User: A tyrosine flanked by lysines and an arginine sits on one helix of this site, near a stretch rich in acidic residues. The target is an SDR family oxidoreductase from Lactobacillaceae, and the binder is a 63-residue minibinder.

Target sequence: MKTVLVLGSQKPTARLAIHELSGRDDVHLIELDDEQVDVTYEKTYLPFISDVNIIISFLGPLDVDIAFEGLFDAIRASEVTLTNFVMISTAGIDNEVTGTLQFPAGVSDVNEYLKQQRYAIKVVDEAEIPYTVIRPVTVVDQVAGPVKVYDEGEKMPTGFVSRETVARVAVQSAVEHQYVNQSIGLFQNKKDV

Starting binder: MLSKKRVLKYALRLYLAAYEKNPKRSKKVKDILIKLYYIDDKKEANQKFRELRKVFYKVFFGE

Structure prediction before any mutation:
Amino acid sequence: MKTVLVLGSQKPTARLAIHELSGRDDVHLIELDDEQVDVTYEKTYLPFISDVNIIISFLGPLDVDIAFEGLFDAIRASEVTLTNFVMISTAGIDNEVTGTLQFPAGVSDVNEYLKQQRYAIKVVDEAEIPYTVIRPVTVVDQVAGPVKVYDEGEKMPTGFVSRETVARVAVQSAVEHQYVNQSIGLFQNKKDV
Amino acid sequence: MLSKKRVLKYALRLYLAAYEKNPKRSKKVKDILIKLYYIDDKKEANQKFRELRKVFYKVFFGE
């Protein structure tokens, strides 16, 4: 039995990941909707964090840096050992995208947004736990096509990736340990009809 | 919105990270932290903390 904590559980991509996880008999889900609970507060996590094995974060676009400060304070206080940590960030955090990206609604200062993401990743990296950073290009609700995975440091094109593909990769990373200690860019062409 | 106690906790943590990265430029973060310490109003403290975070990122990432 693996206890999986999903942060930002109300978000559309998170709902798809939760649906996939709910089909697994070996997974117990804890869902936190950051519109209903204060995910920046250490005490939010203390009642259950010691039972958590895996965290998948769909938090964002903004204030992920502060949310992770509170989360990792709780992890340190409870001395829980996570087997994996998966976060959805964005392509473009390391100037690796050739071309123009569309960023999520509510992002008015792209440079600040990207720095918050980079700092949030640093918080995770310093915790010395297994983790995956998923860097999707623009996420769309369209039919999937061939998916490409780009390594950390590799230049990648701008484009689109289906929400379903991002959710699938997040689940595979988290519960099947597919991209441990990697930062992966996701790009997917629309399927031709 | 964070309590002042949490604002000060995180602001101090950011200052220490900035100091480790660039002691000279970290003084810009320290100056805001000192002002933040004397702000009692929760809303004003959170606004000043947002200012501190922006300066911190410029210092920490080398801008």

How do they meet?

Reply: The binder's first helix faces target Asp38, Thr40, Glu69 and Asp73, while its third covers Asp65, Ile66 and that tyrosine, Tyr119. All structures and binding changes here are computed by a model, not measured.

User: What happens with binder arginine 6 to leucine plus arginine 13 to asparagine?

Reply: This candidate scores far below the start. Leu6 still packs on target Tyr41 but loses arginine's salt bridge with Asp38 and hydrogen bonding to Thr40. Asn13 only grazes Glu69 and Asp73, which Arg13 bridged. Either loss could be responsible.

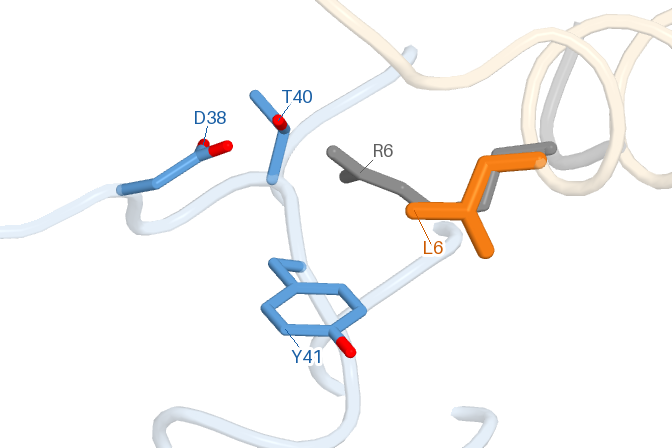
Arginine 6 to leucine near target Asp38, Thr40 and Tyr41, with the old side chain gray, the new one orange and target residues blue. Only one of the repeated predictions is pictured each time, with dashes for its possible hydrogen bonds; only those that persist from model to model count as bonds in the text.

User: And arginine 53 to lysine, in the third helix?

Reply: It is predicted to weaken binding. Lysine keeps the salt bridges with target Asp63 and Asp65 but gives up packing on Ile66, suggesting that arginine's broad, flat end offers something beyond charge.

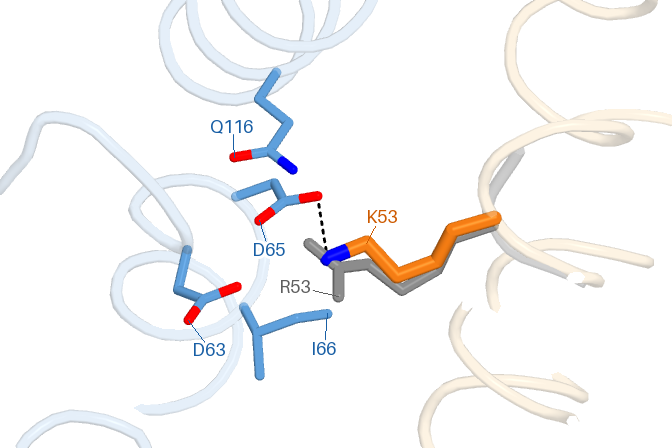
Arginine 53 to lysine near target Asp63, Asp65, Ile66 and Gln116.

User: What about arginine 13 to aspartate?

Reply: That is expected to reduce affinity. Arg13 pairs with target Glu69 and Asp73, despite lying near Arg76, whereas aspartate probably repels those acids. Binder Arg53 gains a salt bridge with Glu112 but leaves Ile66, Lys9 loses Glu42, and Arg6 loses the Thr40 backbone.

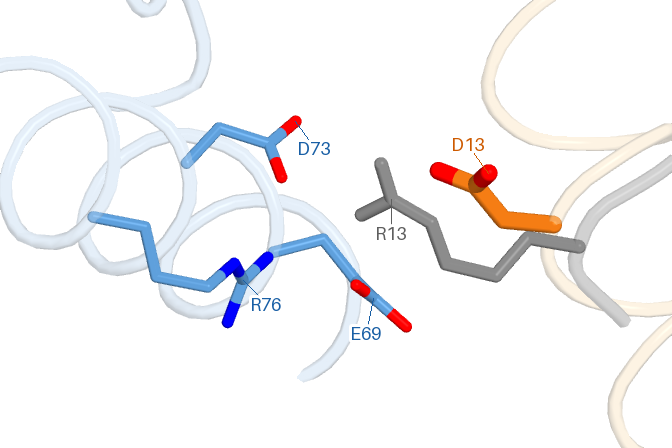
Arginine 13 to aspartate near target Glu69, Asp73 and Arg76.

User: How does phenylalanine 56 to tryptophan fare?

Reply: It scores far below the start. Phe56, in the third helix, rests against target Tyr119. The larger ring may not fit there, but the candidate has no reliable placement in which to check.

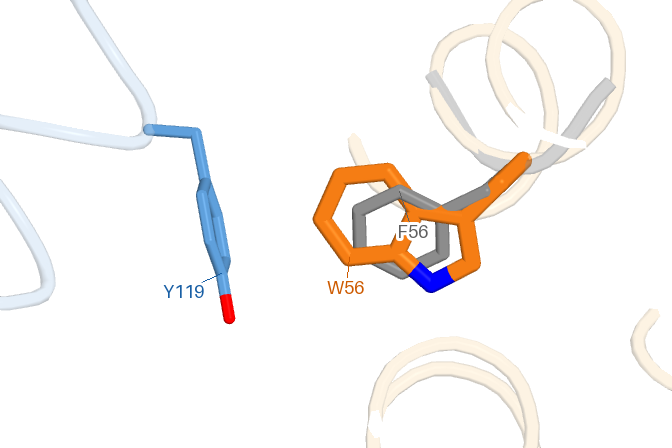
Phenylalanine 56 to tryptophan near target Tyr119.

User: And lysine 54 to tryptophan, on the same helix?

Reply: This substitution is predicted to strengthen binding greatly, and it is carried forward. Lys54 packs on target Glu112 without a salt bridge, and tryptophan plausibly covers that side chain with a broader surface. Binder Tyr57 also gains packing on Glu112 while losing it on Tyr119.

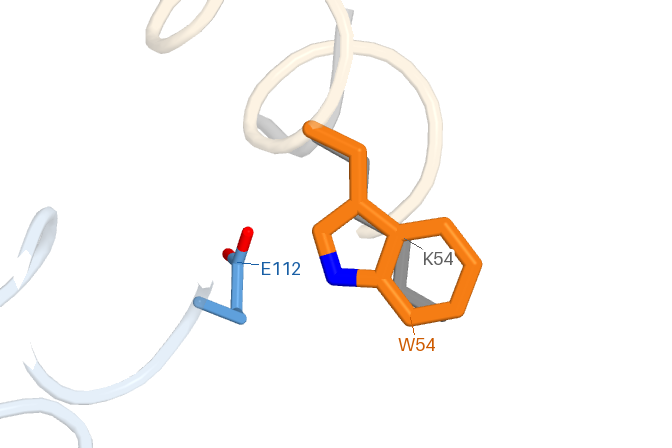
Lysine 54 to tryptophan near target Glu112.

User: With Trp54 in place, what does phenylalanine 61 to methionine do?

Reply: The candidate scores far below the best design so far. Phe61, late in the third helix, lies against target Lys115, Arg118 and Tyr119. An aromatic face suits such long basic side chains and a neighboring ring. Flexible methionine may be a poor stand-in, though its contacts cannot be modelled with confidence.

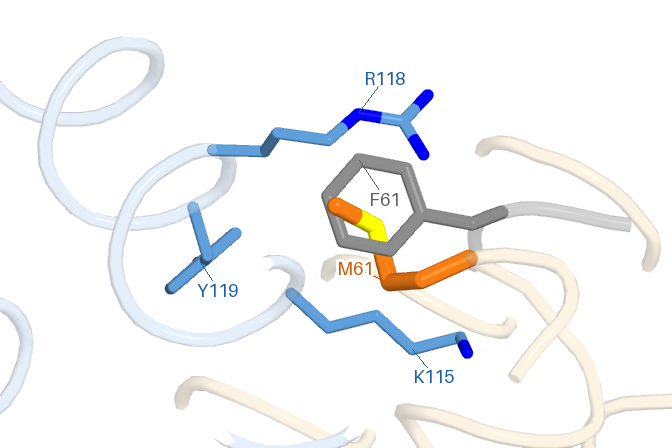
Phenylalanine 61 to methionine, laid onto the earlier pose, near target Lys115, Arg118 and Tyr119.

User: What about arginine 53 to asparagine?

Reply: A large reduction in affinity is expected, and the binder's position becomes uncertain. Short, neutral asparagine cannot form salt bridges with target Asp63 and Asp65, and probably lacks the reach to cover Ile66.

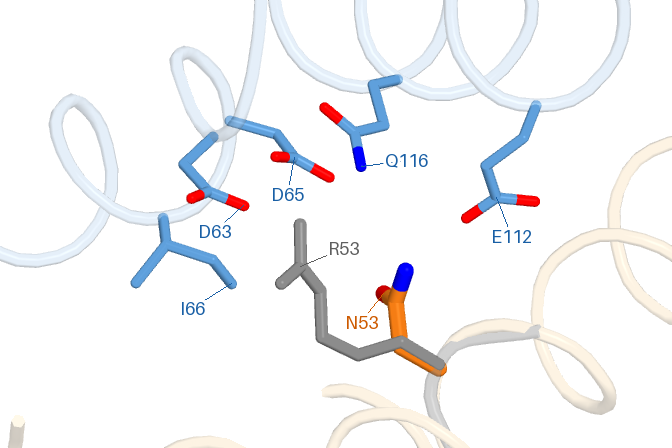
Arginine 53 to asparagine, laid onto the earlier pose, near target Asp63, Asp65 and Ile66.

User: Suppose tyrosine 57 to aspartate comes with glutamate 63 to glutamine?

Reply: Together they are predicted to weaken binding sharply, leaving no dependable pose. Binder Tyr57 hydrogen-bonds to target Asp65 and packs on Glu112, Lys115 and Gln116, while the binder's terminal Glu63 forms a salt bridge with Lys115. The candidate removes both the ring and that side-chain charge, so their effects cannot be separated here.

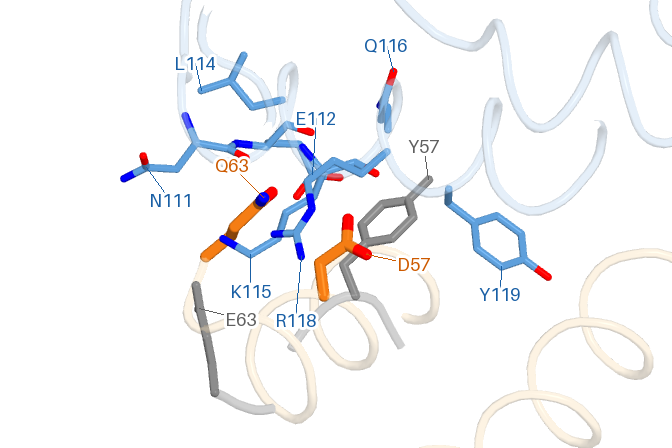
Tyrosine 57 to aspartate and glutamate 63 to glutamine, laid onto the earlier pose, near target Glu112, Lys115 and Gln116.

User: And arginine 6 to asparagine with arginine 13 to asparagine?

Reply: The pair scores far below the best design so far. The binder adopts a different pose, in which Asn6 makes no lasting contact and Asn13 hydrogen-bonds to the backbone of target Glu152 and packs on Gly153 and Glu154. Without these arginines, the first helix seems to lose its hold on Asp38, Glu69 and Asp73.

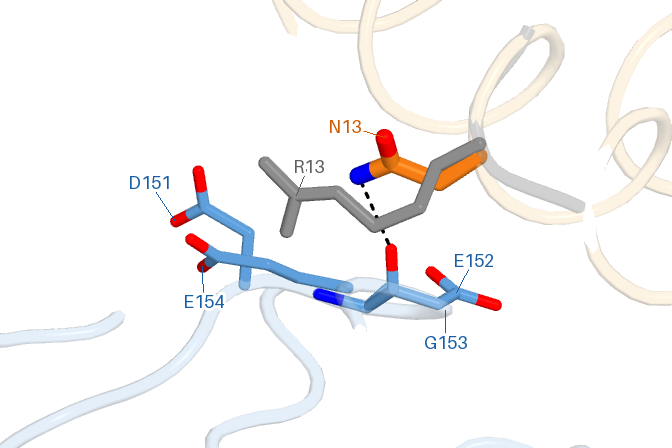
Arginine 13 to asparagine, with the old binder laid onto the new pose, near target Glu152, Gly153 and Glu154.

User: What does lysine 9 to phenylalanine do?

Reply: It is expected to reduce affinity substantially. Lys9, in the first helix, forms salt bridges with target Glu42 and Asp73, whereas phenylalanine merely brushes Asp73. A nonpolar ring apparently offers these acids little.

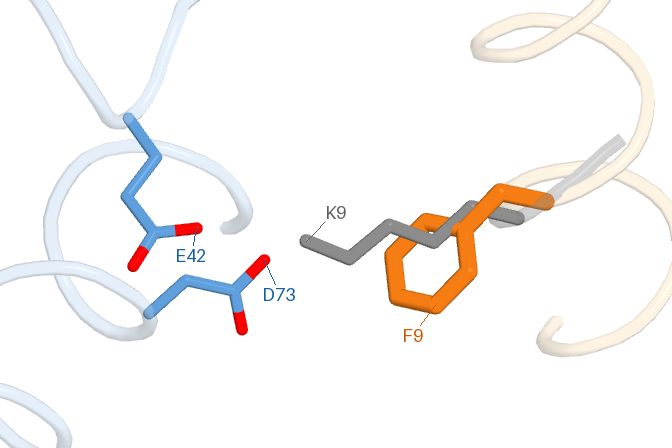
Lysine 9 to phenylalanine near target Glu42 and Asp73.

User: How about tyrosine 10 to alanine plus phenylalanine 60 to tryptophan?

Reply: Binding is predicted to weaken greatly, with no trustworthy arrangement of the complex. Binder Tyr10 hydrogen-bonds to the backbone of target Thr40 and packs on Ile66 and Glu69, while Phe60 packs on Tyr119 and Lys122. Alanine could leave a gap, tryptophan could crowd its neighbors, or both.

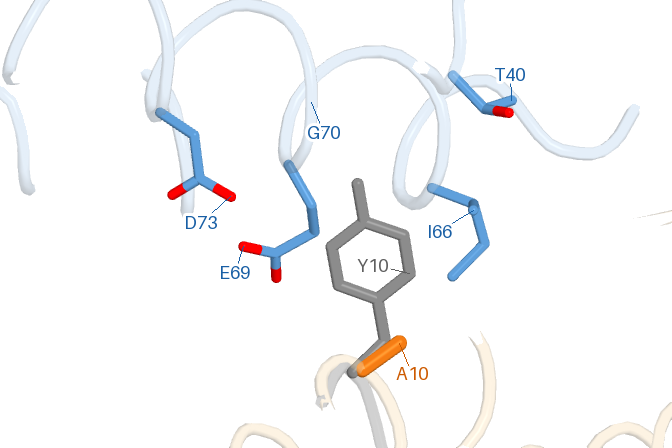
Tyrosine 10 to alanine, laid onto the earlier pose, near target Thr40, Ile66 and Glu69.

User: And arginine 6 to isoleucine alone?

Reply: This candidate scores far below the best design so far. Isoleucine keeps the packing on target Tyr41 but loses the Asp38 salt bridge and Thr40 hydrogen bond. Although binder Tyr10 gains a hydrogen bond to the Gly70 backbone, arginine's charged tip appears to matter much more.

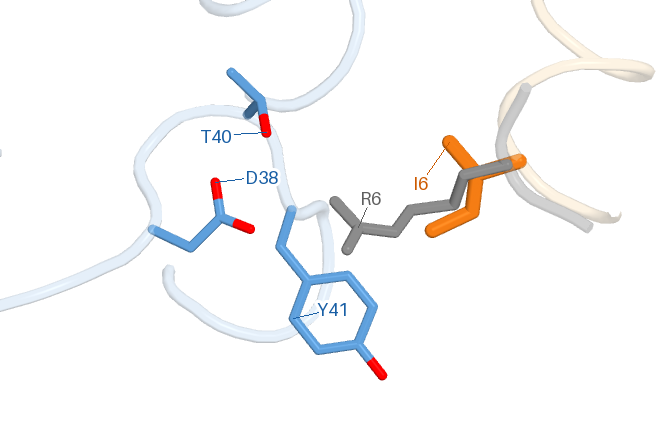
Arginine 6 to isoleucine near target Asp38, Thr40 and Tyr41.

User: What about arginine 6 to glutamate with phenylalanine 56 to tyrosine?

Reply: Affinity is expected to fall steeply, and the model cannot place the binder reliably. Glutamate would put a negative charge near target Asp38, while tyrosine adds a hydroxyl to the ring facing Tyr119. Losing Arg6 could explain the result, leaving tyrosine's own effect unknown.

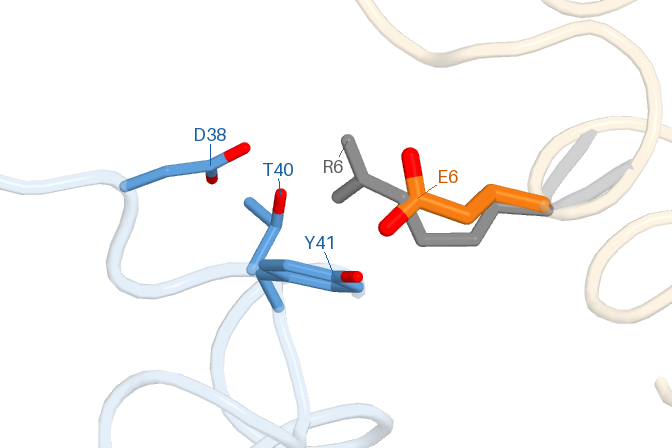
Arginine 6 to glutamate, laid onto the earlier pose, near target Asp38, Thr40 and Tyr41.

User: And arginine 53 to glutamine?

Reply: It scores far below the best design so far, without a well-defined pose. Glutamine is longer than asparagine but equally neutral. Since lysine costs less, albeit in the starting design, positive charge toward target Asp63 and Asp65 looks like the main requirement.

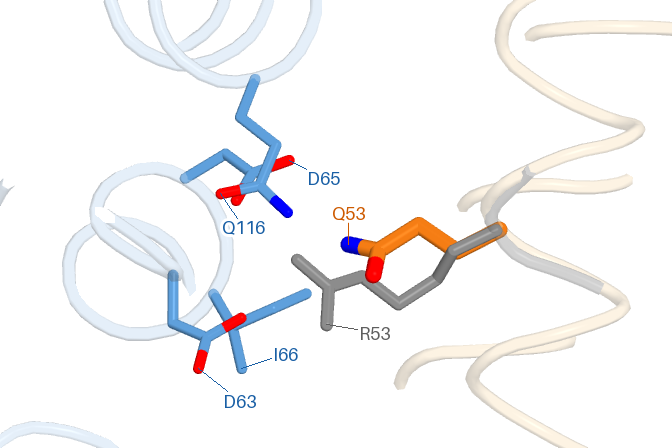
Arginine 53 to glutamine, laid onto the earlier pose, near target Asp63, Asp65 and Ile66.

User: What does tyrosine 57 to aspartate do by itself?

Reply: It is predicted to weaken binding severely, even with binder Glu63 intact. The pose is uncertain, but aspartate presumably forfeits the ring's packing on target Glu112, Lys115 and Gln116 and brings a like charge toward Asp65. This substitution could account for the earlier pair's result.

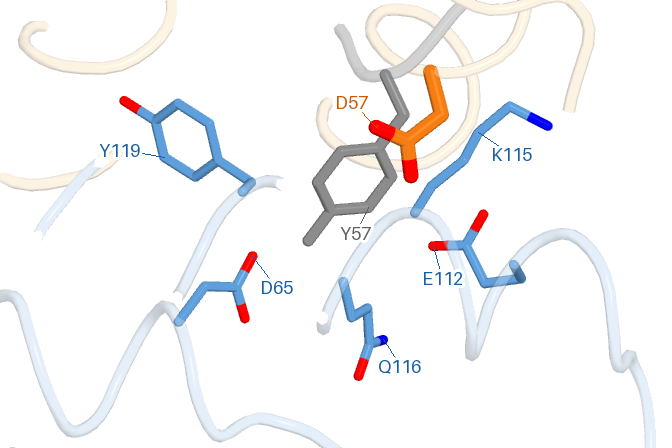
Tyrosine 57 to aspartate, laid onto the earlier pose, near target Asp65, Glu112, Lys115 and Gln116.

User: How does arginine 6 to methionine fare with phenylalanine 49 to tyrosine?

Reply: A large loss of affinity is expected. The pose shifts, Met6 has no consistent target contact, and Tyr49, in the third helix, trades packing on target Ile66 for packing and hydrogen bonding with Glu69. Binder Tyr10 moves from Thr40 and Ile66 to Asp73, Arg13 loses Glu69, and Leu2 settles against Ile66. The result fits the other Arg6 replacements, so Tyr49 cannot be judged separately.

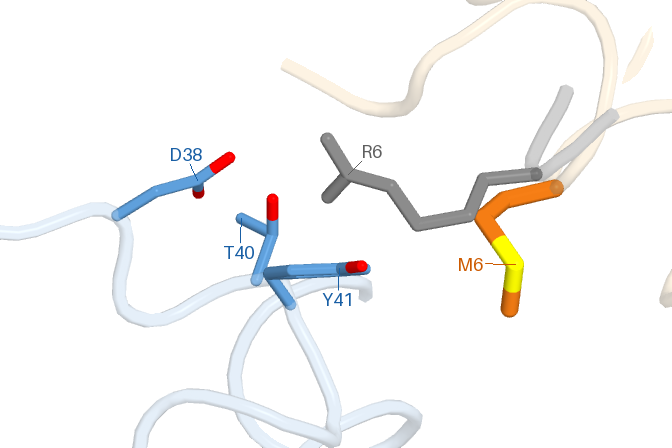
Arginine 6 to methionine near target Asp38, Thr40 and Tyr41.

User: And arginine 13 to aspartate with arginine 53 to glutamate?

Reply: This combination scores far below the best design so far and yields no credible pose. Both substitutions reverse a charge facing target acids, Glu69 and Asp73 for position 13 and Asp63 and Asp65 for position 53, so repulsion is a likely cause.

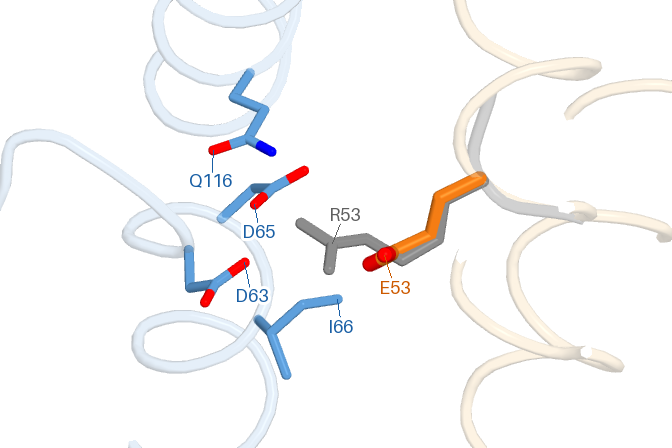
Arginine 53 to glutamate, laid onto the earlier pose, near target Asp63, Asp65 and Ile66.

User: What about leucine 2 to methionine plus phenylalanine 60 to tyrosine?

Reply: The pair is expected to enhance affinity, and both are kept. In the binder's opening loop, Leu2 only skims target Thr40 and Ile66, while the longer methionine packs on Ile66. Tyr60 stays against Tyr119 but loses Lys122, and binder Tyr10 gains a hydrogen bond to the Gly70 backbone. The added packing may help, but neither substitution is tested alone.

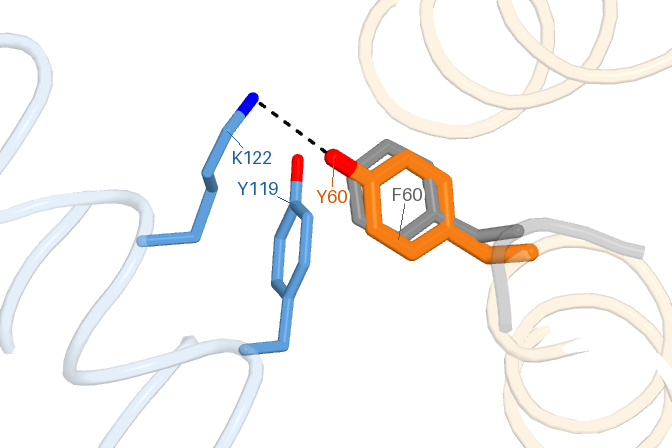
Phenylalanine 60 to tyrosine near target Tyr119 and Lys122.

User: Which design comes out best overall?

Reply: The one combining leucine 2 to methionine, lysine 54 to tryptophan and phenylalanine 60 to tyrosine. It scores far above the start, with a confidently predicted interface.

Final binder: MMSKKRVLKYALRLYLAAYEKNPKRSKKVKDILIKLYYIDDKKEANQKFRELRWVFYKVYFGE

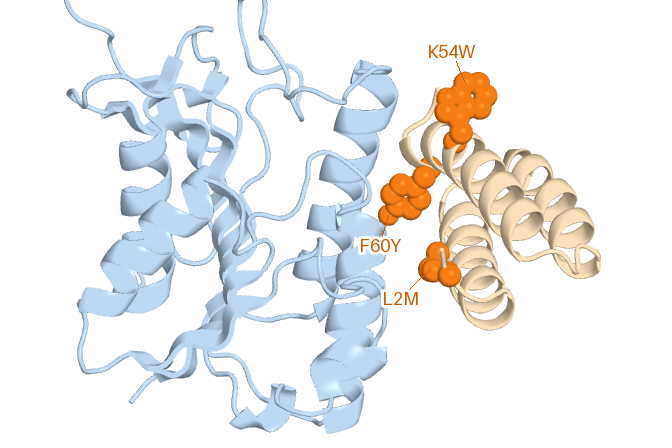
The final complex, with the target pale blue, the binder pale orange and side chains that differ from the start as orange spheres.

User: What does this target want from a binder?

Reply: The predictions favor positive side chains facing its acids: binder Arg6 at target Asp38 and Thr40, Lys9 at Asp73, Arg13 at Glu69 and Asp73, and Arg53 at Asp63 and Asp65, where arginine also covers Ile66.

They also favor aromatic rings along the third helix: Trp54 on target Glu112, Tyr57 between Asp65 and Lys115, Phe56 on Tyr119, and Phe61 against Lys115, Arg118 and Tyr119. Binder Met2 and Tyr60 are supported only as a pair. Tyr10 and Phe49 pack on target Ile66, though their individual importance is untested.

The changes to avoid, by these predictions, are neutralizing or reversing the binder's interface positive charges, replacing the rings at 57 and 61 with acidic or flexible side chains, and enlarging position 56 to tryptophan.